The target is a protein containing an antirepressor C-terminal domain. Its binding site spans helices, strands and connecting loops, and mixes hydrophobic with polar side chains.

Target sequence: MGRRNHGDYVYTLKQAARLIGYHEHEFIDLMIERGILYQVCLTLYPKAKYLQEKLFIIMTDENQVNHSFVTDKGVNYLRDNL

The binder is a nanobody, with three loops, CDR1 to CDR3, on a framework. Residues are numbered sequentially along each chain, not by an antibody scheme.

Starting sequence: QWQLVESGGGLVQAGGSLRLSCTASGFTVDDQFMAWYRQTAGNEREWVAFIIGKDFIAYAKSVKGRFTISRDNAKNTVYLQMNSLKPEDTAVYYCATVDDRPPSGLAPAYWGQGTPVTVSS

Co-folded model of the target and the binder:
């Protein structure tokens, strides 16, 4: 399950994990280990190159907390490269 | 070895302006995650702005239109220009980065010591 953002579908990290075949915590740990995501104040941010390649986007919620979402392109990339 | 040093904080009246600086050593600020956070007494640090890589810039809703993050690669410094300051902007402001060099396991976040800003009515 995903949602549209500016005409593109995006997925939470939990949704992306499910689509690729991981449990959520396993998926996140692997992405940190591989240097794809890193954590600042409980927020997981993608490395700049993955934002440039549009594999992730960052959205801010109403409480001013940032969240990283995985795009369709990101799901395909991670399925092939994790 | 990685260090961040904030400066430029102080006391200013509401409506005034300050420019905060964050000078890095041990790494270059170009193409890095660089962010400003702020903290008021009794609360968690709240995100203010980031610049990620060359051009991914975003601001918290409460500061958008008033604050501007920028980078001067020649000085290895990130700035936060704060205009139209309000008493609610009173906080200790922190600069942050992450060591994202491969190979990485856990990538630690680095913080400066903070620079206090007080905005009086």
């Amino acid at each position: 399950m995903g949602r549209r953002n500016h005409g593109d579908y995006v997925y939470t990290l939990k949704q992306a994990a499910r689509l690729i075949g991981y449990h959520e915590h396993e998926f996140i740990d692997l992405m940190i280990e591989r240097g794809i995501l890193y954590q600042v104040c409980l927020t997981l941010y993608p490395k700049a190159k993955y934002l440039q390649e549009k594999l992730f986007i960052i959205m801010t919620d109403e409480n001013q907390v940032n969240h990283s979402f995985v795009t369709d392109k990101g799901v395909n990339y991670l399925r092939d490269n994790l | 070895q990685w260090q961040l040093v904030e400066s430029g904080g102080g006391l200013v009246q509401a409506g005034g302006s300050l420019r905060l600086s964050c000078t890095a050593s041990g790494f270059t600020v170009d193409d890095q995650f660089m962010a400003w956070y702020r903290q008021t007494a009794g609360n968690e640090r709240e995100w203010v702005a980031f610049i990620i890589g060359k051009d991914f810039i975003a601001y918290a809703k409460s500061v958008k239109g008033r604050f501007t993050i920028s980078r001067d690669n020649a000085k290895n410094t990130v700035y936060l220009q704060m205009n139209s300051l309000k008493p609610e902007d009173t906080a200790v402001y922190y600069c942050a980065t992450v060591d994202d060099r491969p190979p990485s396991g856990l990538a630690p976040a680095y913080w400066g010591q903070g620079t206090p800003v007080t905005v009086s009515s």

All structures and binding effects here are computed, and none has been measured. Each candidate is built on and compared with the template, the best design so far.

The first candidate has tyrosine in place of Phe56 in CDR2 and glutamate in place of Asp100 in CDR3. Phe56 rests against target Leu51 and Gln52, and Asp100 against target Tyr38. With this pair included, the binder is predicted to underperform the template. No reliable pose emerges, and either substitution could be responsible.

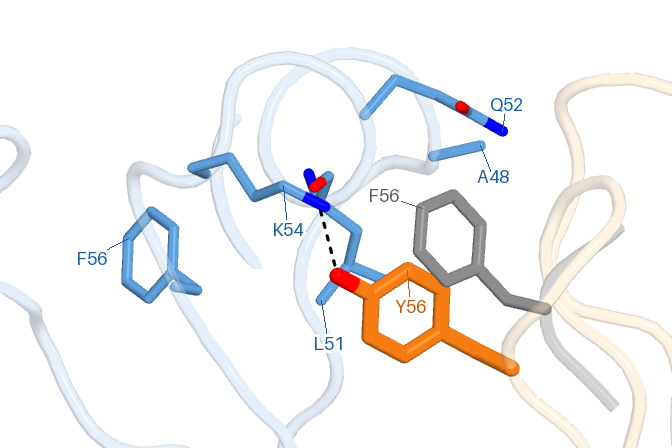
Tyrosine in place of binder Phe56 near target Leu51 and Gln52, with the old side chain gray, the new one orange and the target blue. Here and below, any dashes link polar atoms that lie close in one sampled model; the description keeps to bonds found in a majority of the models.

Next comes asparagine in place of Ser104, a CDR3 residue that grazes target Glu33. Predicted affinity, set against the template, comes out behind. The modeled placement is too uncertain to show why.

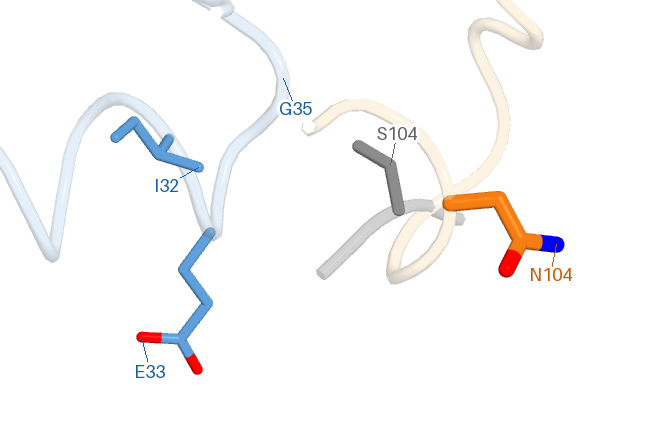
Asparagine in place of Ser104, near target Ile32, Glu33 and Gly35.

Ala107 in CDR3 lies against target Tyr38. If we introduce tyrosine in its place, we see much looser predicted binding. The binder has no dependable pose, perhaps because a ring cannot fit where a methyl group sat.

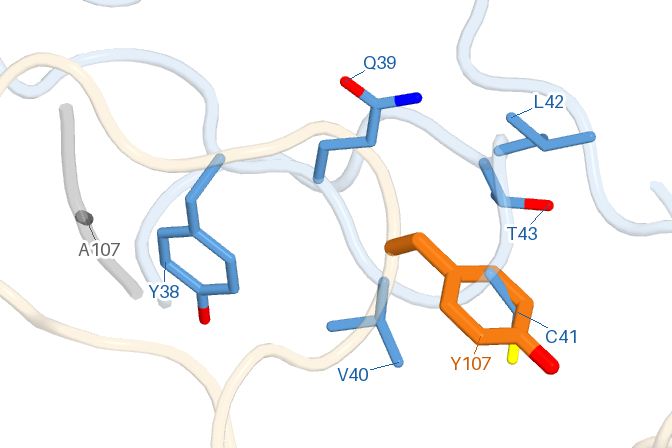
Tyrosine in place of Ala107, overlaid on the template's pose near target Tyr38 and Val40.

Two CDR1 substitutions follow: tryptophan in place of Asp31, which brushes target Ala48, and valine in place of Phe33, which meets target Val40 and Tyr45. As long as both are included, the binder is expected to fall far short of the template. Its position is unresolved; either added bulk or the lost ring could be the cause.

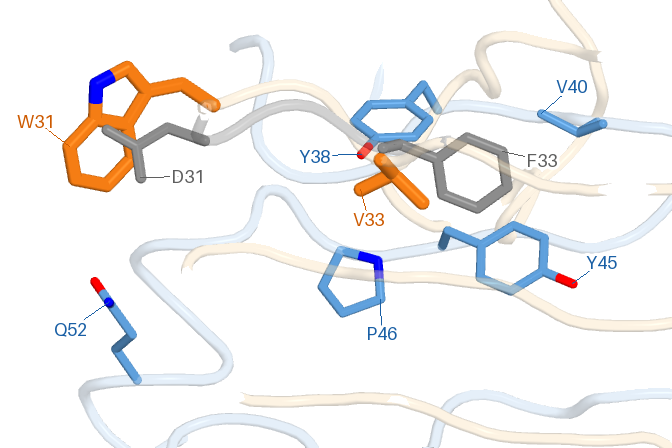
Valine in place of Phe33 and tryptophan in place of Asp31, overlaid on the template's pose near target Val40 and Tyr45.

Now take glutamate in place of Asp100 alone, lengthening the acid beside target Tyr38. Computed affinity comes out behind the template's. No trustworthy contacts explain this, but on this template the substitution is unfavorable by itself.

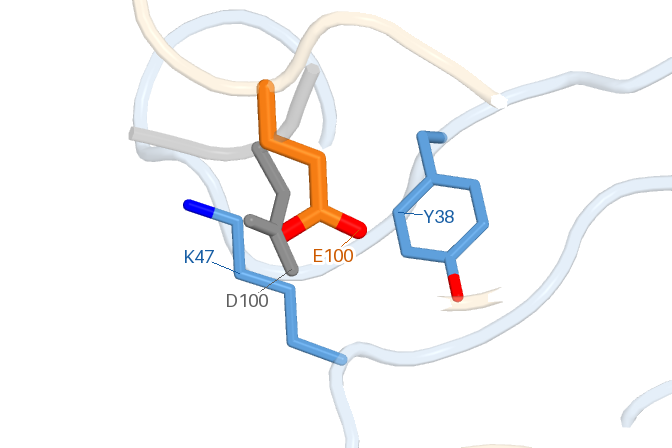
Glutamate in place of Asp100, near target Tyr38 and Lys47.

Phe56 contacts target Leu51 and Gln52, while Leu106 in CDR3 just reaches target Ile32. If we introduce tyrosine in place of each, we see tighter predicted binding, and this candidate becomes the template. Tyr56 lies against target Leu51 and Ile58 and hydrogen-bonds to the Ile58 backbone. Tyr106 settles onto target Ile32, while binder Asp100 loses its packing with target Tyr38. Tyrosine offers both a broad ring and a hydroxyl, which plausibly helps, though the two contributions cannot be separated.

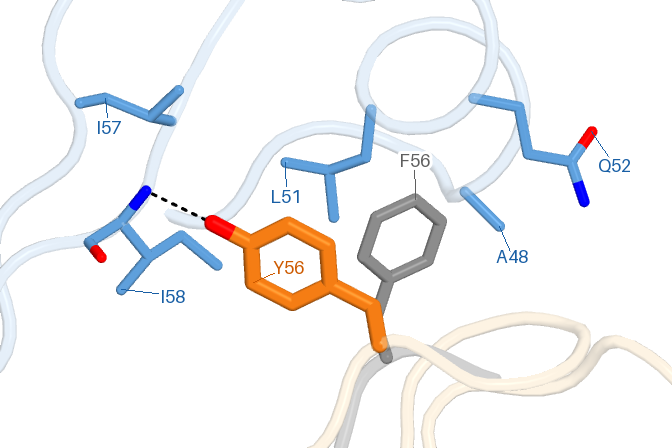
Tyrosine in place of Phe56, near target Leu51 and Ile58.

Consider leucine in place of Phe33, whose ring now touches target Tyr38, Val40 and Tyr45. As long as leucine is included, the binder is predicted to trail the template badly. No convincing pose is found. Hydrophobicity alone seems insufficient, and the target's tyrosines probably favor a flat aromatic partner.

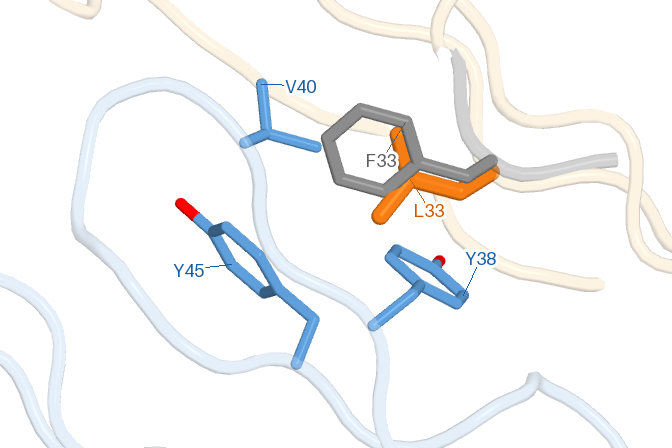
Leucine in place of Phe33, near target Tyr38, Val40 and Tyr45.

We return to asparagine in place of Ser104, which now rests on target Glu33. Predicted affinity comes out about even, and the template keeps serine. Asn104 only skims target Ile32 and Glu33, while binder Ala107 gains contact with target Tyr38, possibly offsetting the loss.

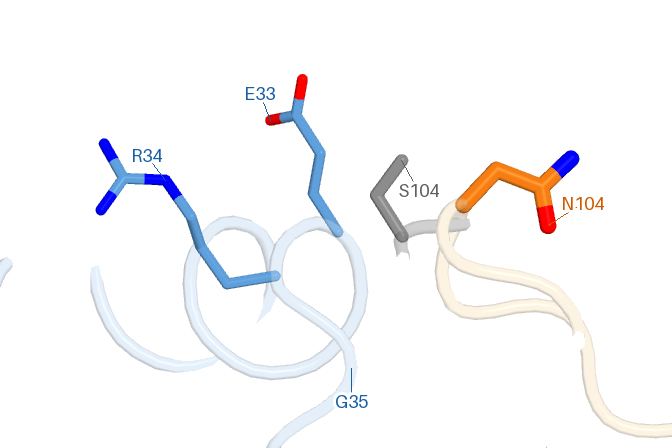
Asparagine in place of Ser104, near target Glu33, Arg34 and Gly35.

Another candidate has glycine in place of Ala58, a CDR2 residue with no steady target contact, and glutamate in place of Asp100, which meets target Lys47 through packing and a backbone hydrogen bond. With both introduced, we see tighter modeled binding, and both enter the template.

Glu100 keeps those contacts, packs against and hydrogen-bonds to target Tyr38, and bonds to the backbone of target Ala48. The backbones of binder Pro102 and Gly105 gain hydrogen bonds to target Lys47 and Ile32, respectively. Gly58 still has no steady partner. Glutamate's reach looks useful, yet it was unfavorable earlier, so any benefit probably depends on Gly58 or the new tyrosines.

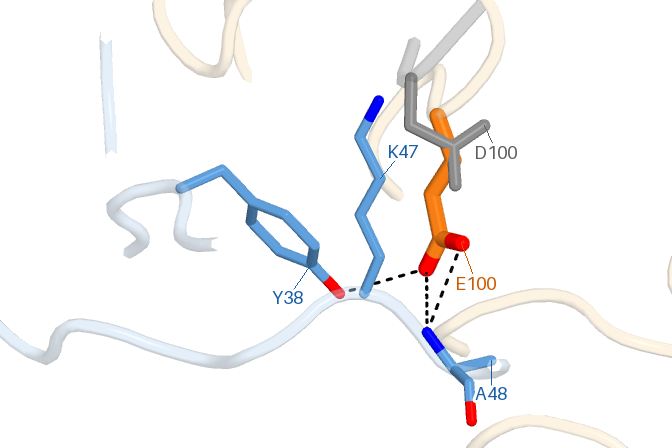
Glutamate in place of Asp100, near target Tyr38, Lys47 and Ala48.

Now pair leucine in place of Phe33 with arginine in place of Tyr106. Phe33 touches target Tyr38, Val40 and Tyr45, and Tyr106 covers target Ile32 and Glu33. As long as both substitutions are present, the binder is expected to underperform the template. Leu33 retains only Tyr45 and Arg106 only Ile32, although binder Tyr37 gains a hydrogen bond to target Tyr45. Thinner packing at either position could explain the decline.

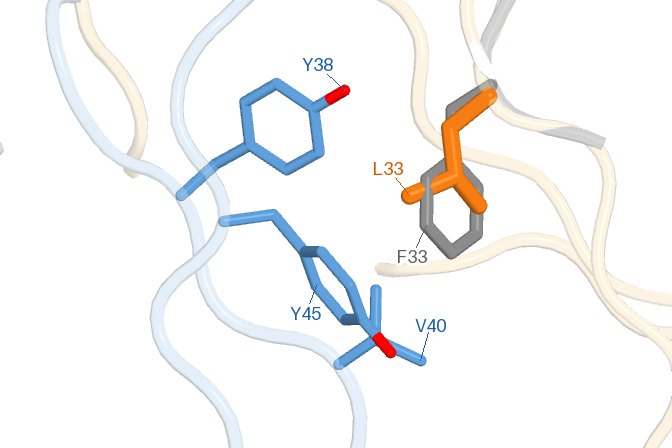
Leucine in place of Phe33, beside target Tyr38, Val40 and Tyr45.

The next candidate puts lysine in place of Glu100, the partner of target Tyr38, Lys47 and Ala48, and asparagine in place of Gly105, which bonds backbone to backbone with target Ile32. Its predicted affinity comes out far behind the template's. Without a credible pose, we can only suspect repulsion from target Lys47 or strain in a loop deprived of glycine.

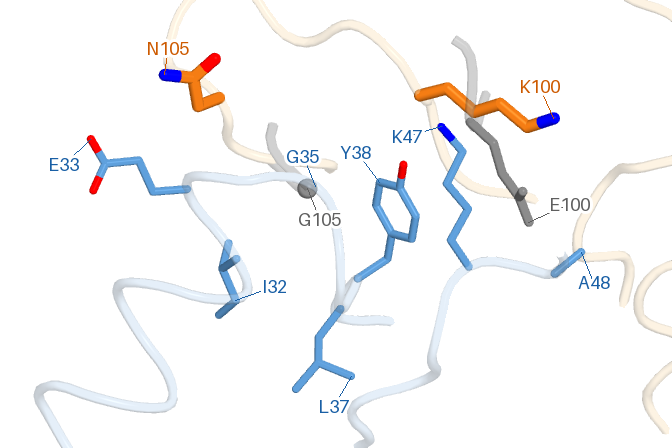
Lysine in place of Glu100 and asparagine in place of Gly105, near target Ile32, Tyr38 and Lys47.

If we introduce only tryptophan in place of Gly105, at that backbone link to target Ile32, we see looser predicted binding. Trp105 leans on target Asp29 instead. Hydrogen bonds also vanish from binder Glu100, Pro102 and Pro103 to target Ala48, Lys47 and Gly35, respectively. One bulky side chain appears to displace much of CDR3.

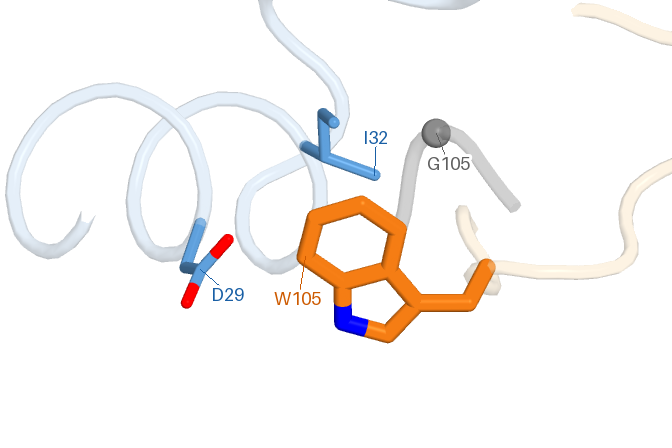
Tryptophan in place of Gly105 near target Asp29 and Ile32, with the template overlaid on the new pose.

Take asparagine in place of Phe50, a CDR2 ring against target Tyr45 and Ile58, with glutamate in place of Gly105, the partner of target Ile32. With these included, the binder is predicted to fall far below the template. Asn50 merely brushes target Tyr45 and Asn66, and Glu105 grazes target Ile32 and Glu33. Binder Pro102 and Pro103 lose their hydrogen bonds, and Ser104 its packing. Both loops seem to suffer, in unknown proportion.

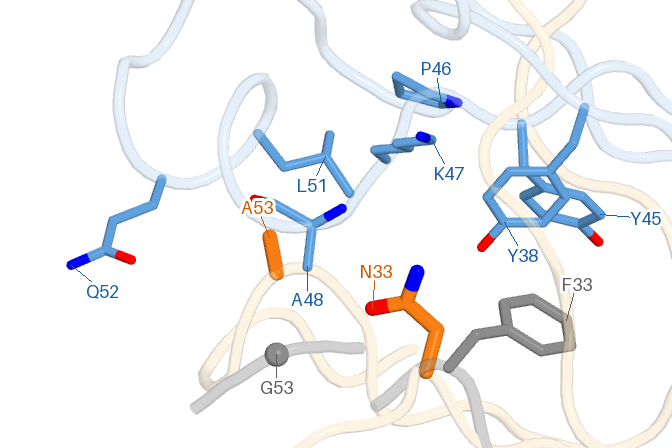
Asparagine in place of Phe33 and alanine in place of Gly53, a separate candidate overlaid on the template's pose near target Tyr38, Tyr45 and Ala48.

A candidate made just before that one, from the same template, has asparagine in place of Phe33, the ring against target Tyr38, Val40 and Tyr45, and alanine in place of Gly53, which skims target Ala48 from CDR2. Its computed affinity comes out far behind. No firm pose remains, and the added methyl group may share the blame. As in the candidate changed at Phe50 and Gly105, a small polar amide is probably a poor stand-in for a ring.

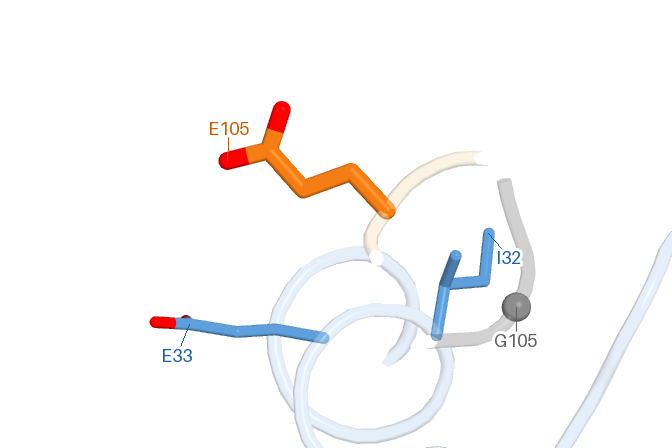
Glutamate in place of Gly105, from the candidate also changed at Phe50, near target Ile32 and Glu33 with the template overlaid on the new pose.

Binder Gln32, in CDR1, makes no lasting contact with the target. If we introduce alanine in its place, we see tighter predicted binding, and this candidate becomes the template. Ala32 makes no lasting contact either, so the contacts do not explain the gain.

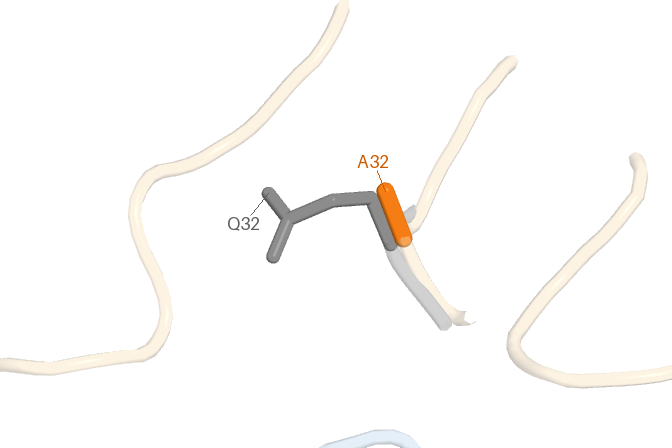
Alanine in place of Gln32, with no target residue close enough to draw.

Now consider glutamate alone in place of Gly105, the backbone partner of target Ile32. As long as it is included, the binder is predicted to underperform the template. Glu105 has no steady contact, and binder Pro102, Pro103 and Ser104 lose their interactions with target Lys47, Gly35 and Glu33. Nearby target acids may repel glutamate, but since tryptophan also hurts, a need for glycine's small size or flexibility is the likelier reason.

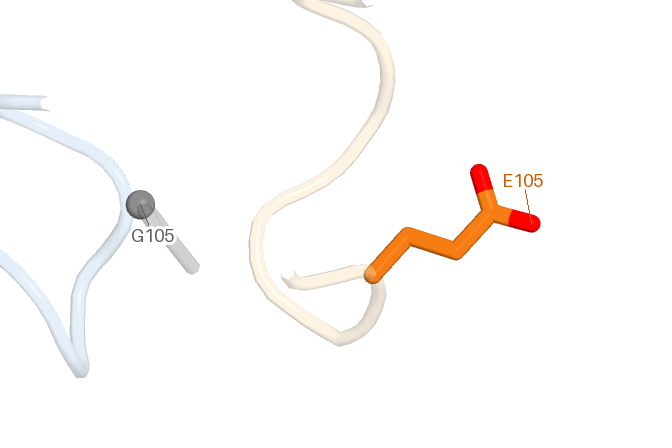
Glutamate in place of Gly105, with the template overlaid on the new pose and no target residue close enough to draw.

The best design overall carries Ala32, Tyr56, Gly58, Glu100 and Tyr106. It is predicted to bind far better than the start, with a confidently modeled interface.

Final sequence: QWQLVESGGGLVQAGGSLRLSCTASGFTVDDAFMAWYRQTAGNEREWVAFIIGKDYIGYAKSVKGRFTISRDNAKNTVYLQMNSLKPEDTAVYYCATVDERPPSGYAPAYWGQGTPVTVSS

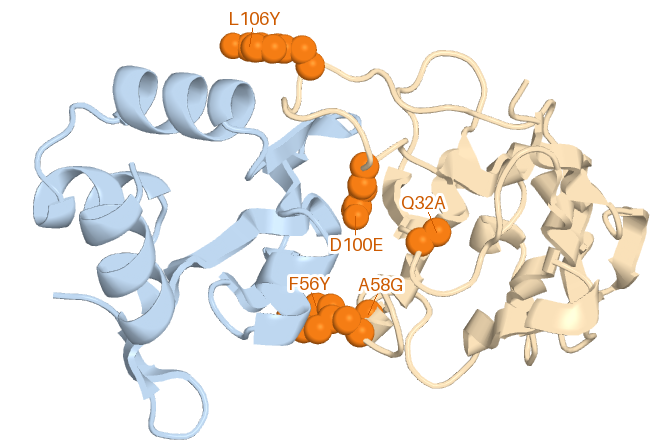
The final complex, with the target pale blue, the binder pale orange and side chains that differ from the start as orange spheres.

For this target, the predictions favor aromatic packing: binder Phe33 against target Tyr38, Val40 and Tyr45, and probably Phe50 against target Tyr45 and Ile58. Framework Tyr37 and Trp111, never varied, cover target Val40 and Cys41. Tyrosines at binder positions 56 and 106 are favored as a pair, meeting target Leu51 and Ile58 at one spot and Ile32 and Glu33 at another.

They also favor a CDR3 whose backbone lies close enough to hydrogen-bond to the target, with glycine at 105 and, alongside Gly58 and those tyrosines, glutamate at 100. Alanine is preferred to glutamine at binder position 32. The changes to avoid are nonaromatic residues at 33, tryptophan or glutamate at 105 and a large ring at 107, along with, on the evidence of paired substitutions only, a small polar residue at 50 and positive charge at 100 or 106.